The surface this binder covers lies mostly near the C-terminus of a gamma-glutamyl-gamma-aminobutyrate hydrolase family protein from Eubacteriales. It is a patch of nonpolar side chains, largely on helices, bordered by charged residues and loops. The binder is a 63-residue miniprotein that presents three strands and their neighboring loops to it.

The target sequence is MKKKVLYVERGIDEYGLYEGMQDAMKDLNVELSITLDPKDIEDCDGVIFPGGLPDVDPELYGEENQGSMNLDRTLDDEQMAMIDAAVKAKKPILAICRGMQLVNVYFGGTLIQDLENGTMHKYVPNENKLHDTVCISGTPFAIIYGDTGIVNSAHHQAVKKLGKGFKIGQVWLSGKLSPEQKKEWMEKIENDENLEIECKRTCIIEGMIHKELPIIMVQWHPELMHRDPIKGTLDQDRIFMYFASLLK

The starting binder is PPEIENLFAASPRNRRSSSSSSSERLAFLLLRRGGELEVELHRFDDDEALAAFVAAVEREMEQ

Folding the sequences together gives this model.
């Protein structure tokens, strides 16, 4: 019997996010349905919170707007209601880009509102931004990918403070850091449950995992890499296979 | 000892490939240890080895 997964959005986007996710789920024999109705949570096997253009309203994490764009508080509130229903029902969650940021906020985390023009992470039309990541030992990211991997990027915000119960699973570290500085960062990431990323040009959280709940989140776009595979990047499909393993 | 929570198996014949790892037969073994969720990734040389592993895990889950 096919697993049923909800895709939490108003409809099909213009960036190919839904199409890429639909292709990835079809390859795993998973049925995907678009909804914003929390009543649909009860009968689903899992939930996807996708990327999208609107930034999360900073009021939701207690900040004044300092660079957040394209706010859509109605969508934020609708997706938050879906997160709440899914979390209370202990449903598996895959959250991507905006979805990761919103789930992080639901659990009490905060965001860096603008990474500014000096980063390699921003969306540019018709351009694949690629960068290295480091996977954190002892997390599903390191298990499925090993120590490192190259991923895509299309975001101008990032996680600042982790939501409660999350561990960092994957990071970008600036190439300007010495090996000793990278080692110091890795020790902080592995050992500090209250870590707050204040230096936006040094470390960016690329993947998170909840310690107890079946929630995995990535800042990068595996669904776009599935649609248009890029040589030299990590196997994006292992995130989808990991998510499938959460589906009971 | 951790509890087996779930198992997901993937074969190259069931997936489209974009990388060298897509030619592998994989099993994702989901475990719960002291309230925390963990995963093991197992690789196999052929379909028979994968099927044997899946059958053994499924028998253990039924106990």

All the structures and effects on binding here come from prediction, and none from a laboratory test.

At the outset, the binder's F8, A10, F28, L30 and V39 lie over the target's L28, P140, I143, I144, M241, Y242, A244, S245 and L246. Around them, the binder's E5, R16 and E24 form salt bridges with the target's K248, D27 and R238, respectively. Each step makes several changes to the parent sequence, the best design up to that point. Changes are always in the binder.

Consider N6->G + L37->M, which is predicted to worsen binding greatly. In the parent sequence, loop residue N6 hydrogen-bonds to the target backbone at S245 and L247, while L37, on the third strand, makes a backbone hydrogen bond with the target's K211 and rests against P214. Glycine has no side chain to offer, and methionine is more flexible than leucine. Either could matter, but the variant cannot be placed reliably, so its contacts are unknown.

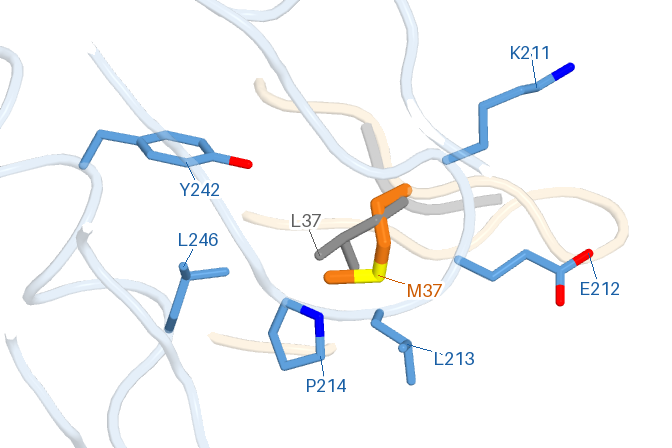
L37->M beside target K211, P214 and Y242, with the old side chain gray, the new one orange and the target's residues blue. In every panel, a dashed line is a polar contact in that particular model; the discussion ignores those that don't recur across predictions.

According to the prediction, the E24->Q + L30->F + E36->Q + L41->I variant binds far worse than the parent sequence. Its position on the target is uncertain. Glutamine at loop position 24 removes the charge that pairs with the target's R238, and phenylalanine may crowd the spot where L30 meets L246. On the third strand, E36 had leaned on the target's K211, while L41 only grazed I143, I144 and R238.

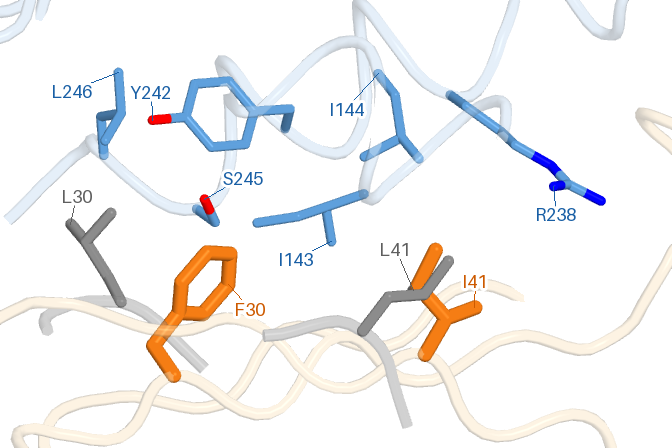
L30->F and L41->I near target I143, I144, R238 and L246.

With E5->Y + N6->Q + L26->M + E36->P, the modelled binder holds the target much less firmly. No dependable arrangement emerges. Tyrosine cannot keep the salt bridge to the target's K248, glutamine may overreach the backbone groups that N6 meets, and proline could distort the third strand beside K211. L26, on the second strand, had only marginal contact to lose.

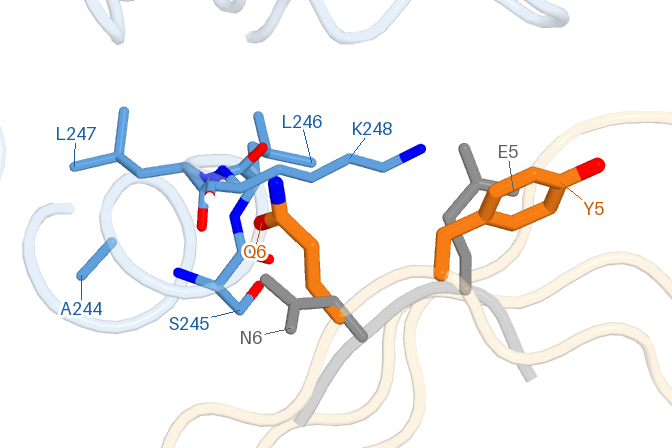
N6->Q and E5->Y, overlaid on the earlier pose, near target S245, L247 and K248.

Against the parent sequence, R16->W + S19->L + L26->Y + V39->I likely loses heavily on predicted binding. The complex is too uncertain to read. Tryptophan gives up the salt bridge to the target's D27, and leucine puts a greasy group near D235. Position 26 grows bulkier, as does V39, which already fits against the target's P140, I143 and Y242 and may have little spare room.

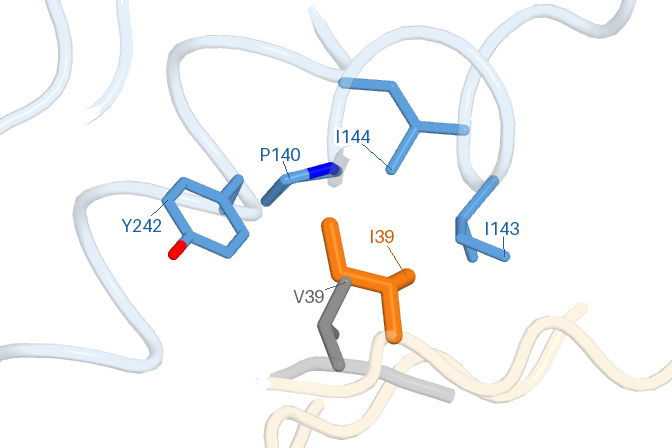
V39->I, overlaid on the earlier pose, among target P140, I143, I144 and Y242.

Following A10->V + L30->P, the target is expected to be bound better than by the parent sequence. Valine, on the first strand, keeps alanine's contact with the target's M241 and offers more nonpolar surface. Proline, on the second, retains L246 and adds S245, which the binder's F28 now reaches too. Proline often disrupts strands, but here its compact ring may let the sheet settle closer. The two effects cannot be separated, and both changes enter the parent sequence.

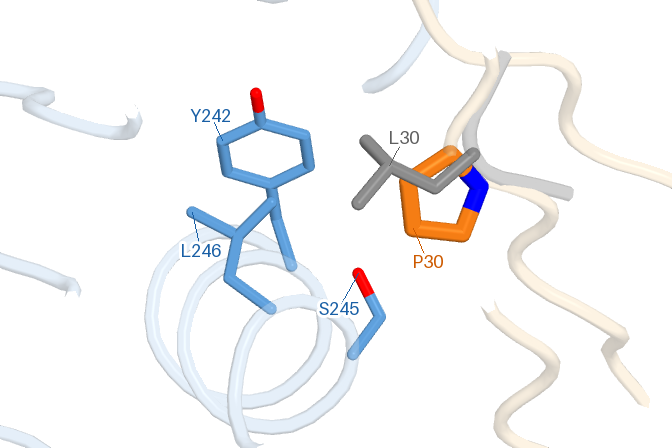
L30->P beside target Y242, S245 and L246.

With E5->Q + N6->Y + S19->R + E24->Y, the predicted association seems to deteriorate sharply. The model finds no convincing placement. These loop changes remove the charges facing the target's K248 and R238 and replace the backbone-binding asparagine with a large ring. Arginine at 19 looks sensible beside the target's D237, and E24 did sit uncomfortably near D235, but any relief is hidden in the combined result.

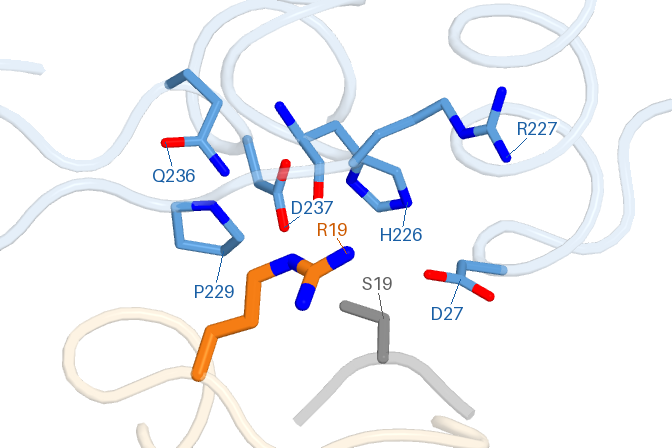
S19->R, overlaid on the earlier pose, near target D27, H226 and D237.

Consider S20->P + L29->V + A51->D + E58->R, which tends to improve binding in the prediction. None of the four original residues touches the target consistently. Proline now rests against the target's D235, and the binder's nearby S19 gains packing against D237, suggesting that the serine-rich loop has been stiffened in a useful shape. V29 on the second strand and D51 and R58 on the helix still make no regular contact, though indirect effects are possible. All four are carried forward.

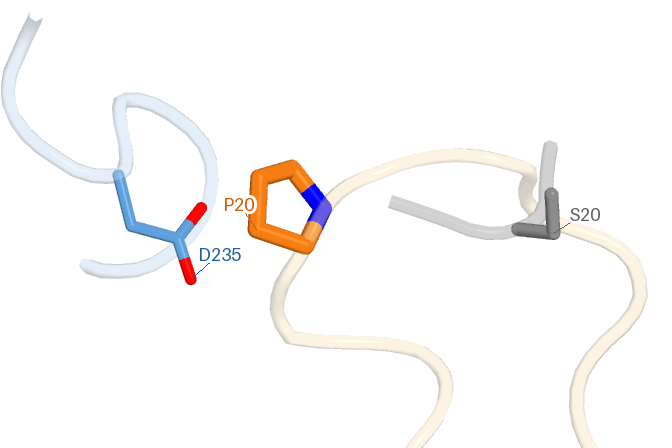
S20->P beside target D235, with the old binder overlaid on the new pose.

According to the prediction, the S19->D + S21->G + S22->D + F28->P variant binds far worse than the parent sequence. It has no trustworthy pose. S19 and S21 had hydrogen-bonded to the target's D237 and D235, and the changes remove those hydroxyls while bringing negative charge toward an acidic patch. Proline also replaces the F28 ring, which spans the target's I144, M241, Y242 and S245.

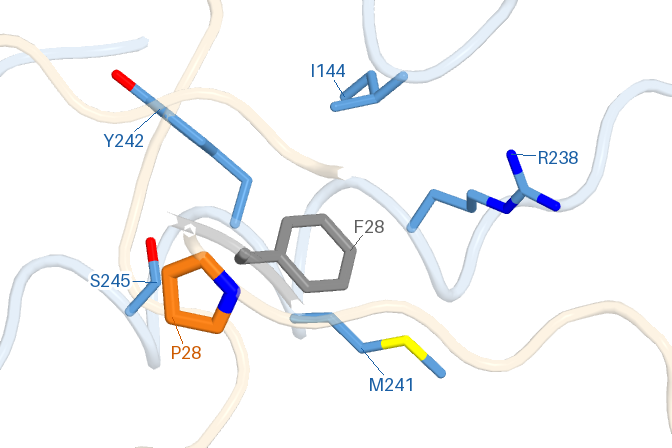
F28->P, overlaid on the earlier pose, facing target I144, M241, Y242 and S245.

With E24->A + R32->E, the binder is predicted to hold the target much less firmly. Its pose shifts. Position 24 trades its salt bridge with the target's R238 for a backbone hydrogen bond, and position 32, on the second strand, loses its hydrogen bond to the backbone of E212. Glutamate is a poor substitute for arginine's donor groups. The binder's E5 and S17 also let go of K248 and D27. New contacts, from the binder's E3 to the target's K3 and from N6 to S245, apparently do not compensate.

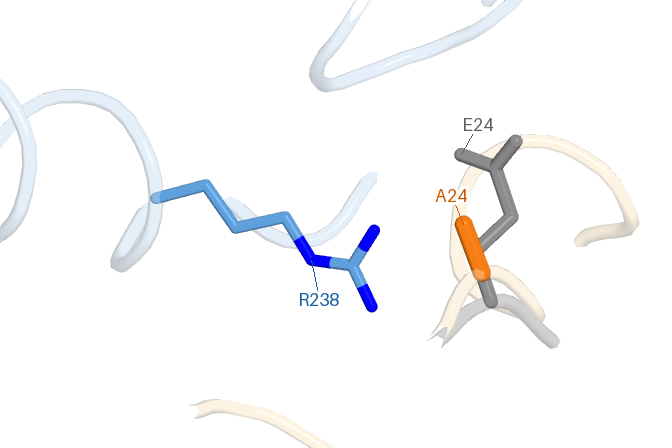
E24->A beside target R238, with the old binder overlaid on the new pose.

Against the parent sequence, L7->V + F44->L likely loses by a wide margin on computed binding. The binder's placement becomes doubtful, although neither L7 in the opening loop nor F44 on the third strand had a lasting contact with the target. The contacts do not explain this; the smaller side chains may support the binder's own fold less well.

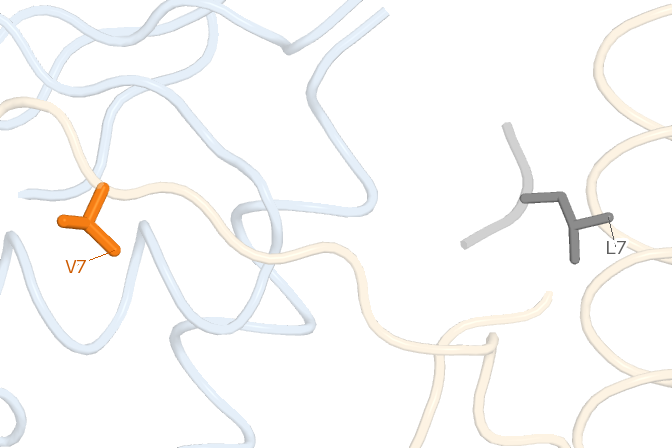
L7->V, overlaid on the earlier pose, with no target residue close enough to be drawn.

Following F8->V + S21->H + F28->T + G35->R, the target is expected to be bound far worse than by the parent sequence. The interface cannot be resolved with confidence. F8 had covered the target's L28, M241, A244 and S245, so shrinking it along with F28 probably leaves much of the nonpolar patch unfilled. Histidine may also upset the hydrogen bonds to D235, and arginine adds bulk to a loop that only skims K211 and E212.

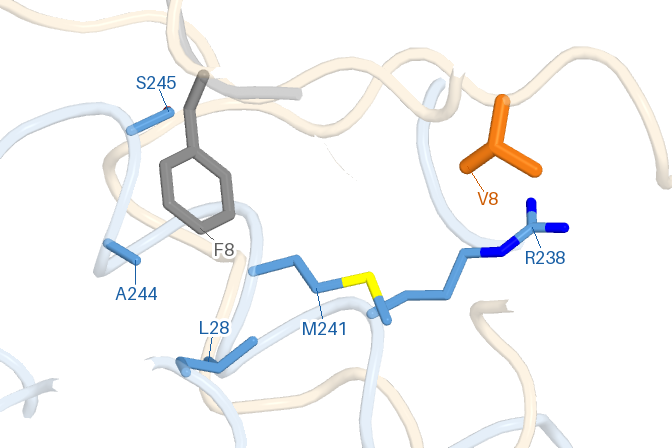
F8->V, overlaid on the earlier pose, near target L28, M241, A244 and S245.

With F28->R + R32->L, the modelled association seems to deteriorate severely. No reliable complex is found. The second strand would now push a charge into the largely nonpolar site around the target's M241 and Y242, while offering the E212 backbone a side chain that cannot hydrogen-bond.

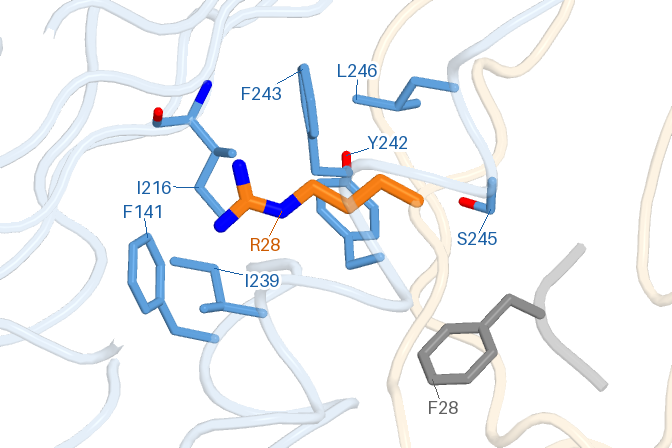
F28->R, overlaid on the earlier pose, near target Y242, S245 and L246.

Consider F28->A + L41->F, which is predicted to worsen binding greatly. Alanine merely brushes the target's S245. The new phenylalanine at 41 leaves I143 for I144 and M241, taking over part of the old F28 site. Meanwhile the binder's V39 loses P140 and I143, and P20 loses D235. A ring supplied from the neighboring strand seems unable to reproduce the original fit.

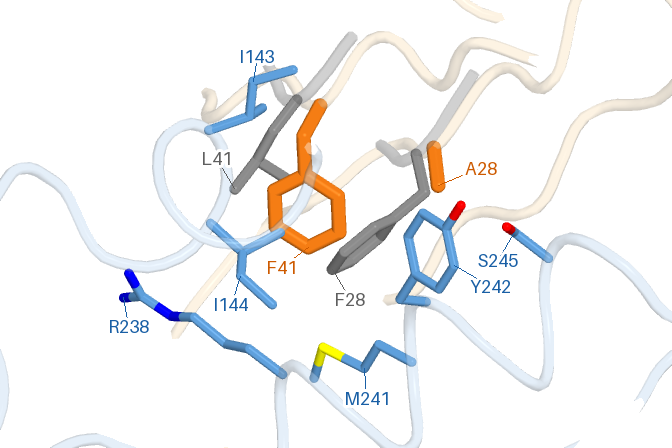
L41->F and F28->A near target I143, I144, M241 and Y242.

According to the prediction, the E24->D + F28->Y variant binds worse than the parent sequence. Both changes are conservative, and the loss is milder than the other losses so far. Aspartate keeps the salt bridge with the target's R238 and escapes the like-charge approach to D235. Tyrosine keeps M241, Y242 and S245 but loses I144, perhaps because its hydroxyl suits that nonpolar corner poorly. The binder's P20 also comes away from D235.

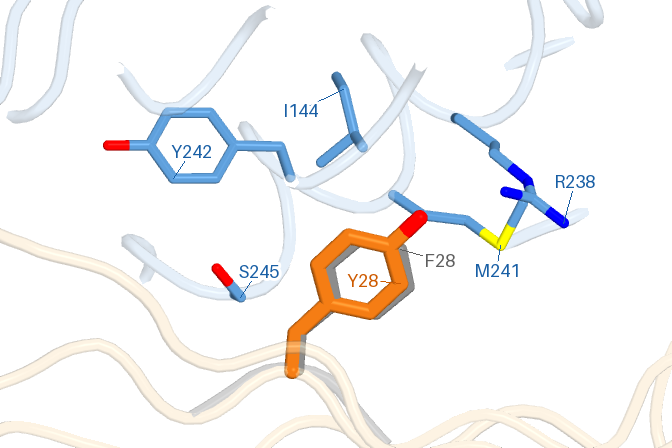
F28->Y among target I144, M241, Y242 and S245.

With E5->R + P20->D + E36->Q + L41->Y, the computed binder holds the target much less firmly. Its pose is uncertain, but the charges suggest reasons. Arginine would face the target's K248, aspartate would face D235, and glutamine cannot maintain the salt bridge E36 now makes with K167. Tyrosine adds bulk where L41 lies against I143.

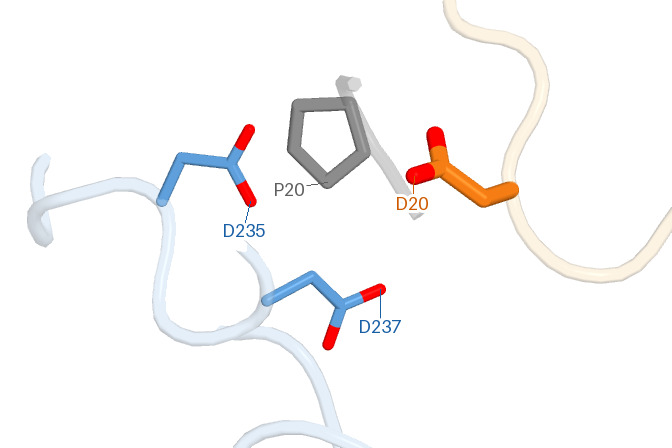
P20->D, overlaid on the earlier pose, near target D235 and D237.

Against the parent sequence, F28->Y + E40->K likely loses heavily on predicted binding. The binder shifts, and tyrosine retains only the target's S245. Position 40, on the third strand, loses its faint contact with I143, and the binder's S17 leaves D27. Tyrosine cost less when paired with E24->D, so its partner change appears to matter, though the contacts do not show how.

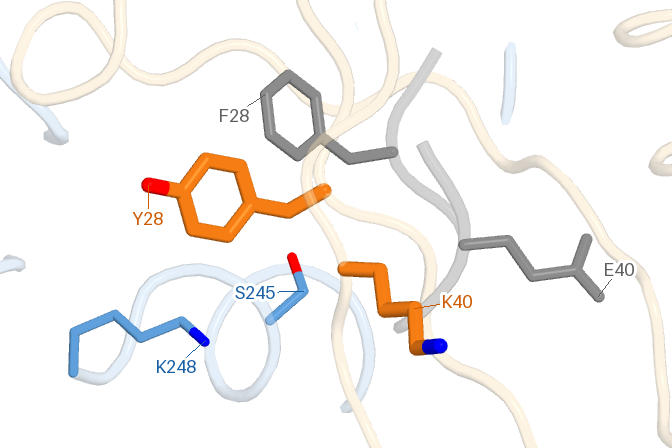
F28->Y and E40->K with target S245 and K248, the old binder overlaid on the new pose.

The best design overall carries A10->V + S20->P + L29->V + L30->P + A51->D + E58->R. It is predicted to bind better than the starting design, with a confidently modelled interface.

Its sequence is PPEIENLFAVSPRNRRSSSPSSSERLAFVPLRRGGELEVELHRFDDDEALDAFVAAVRREMEQ

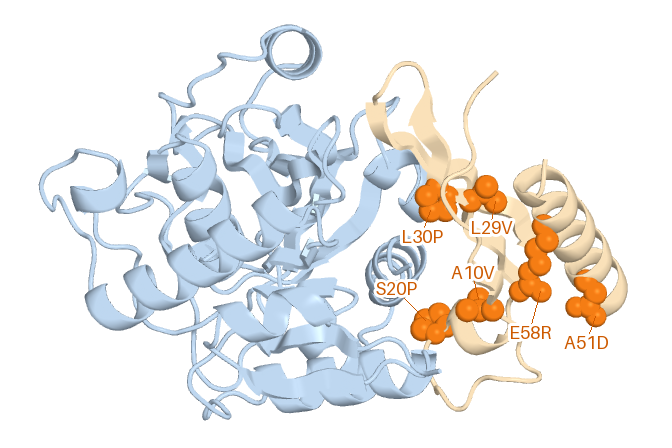
The whole final complex, with the target pale blue, the binder pale orange and the side chains that differ from the start as orange spheres.

For this target, the predictions favor a close-fitting nonpolar center. The binder's F8 and F28 cover the helical face around the target's M241 and S245, supported by compact V10 and P30, while aliphatic L37, V39 and L41 extend the cover toward P214, P140 and I143. Every variant replacing F28 fares worse, although each carries other changes too.

At the rim, the predictions favor complementary polar groups. Acidic side chains at binder positions 5, 24 and 36 meet the target's K248, R238 and K167, and N6, R32 and the backbone of L37 hydrogen-bond to the target's main chain. In the long loop, R15 and the serines at 17, 19 and 21 engage the target's D27, D235 and D237, with P20 possibly steadying them. The combinations to avoid are those that shrink or charge the central rings, strip the rim of salt bridges and hydrogen bonds, or bring like charges together. Even residues away from the interface, such as the binder's L7 and F44, should not be assumed free to change.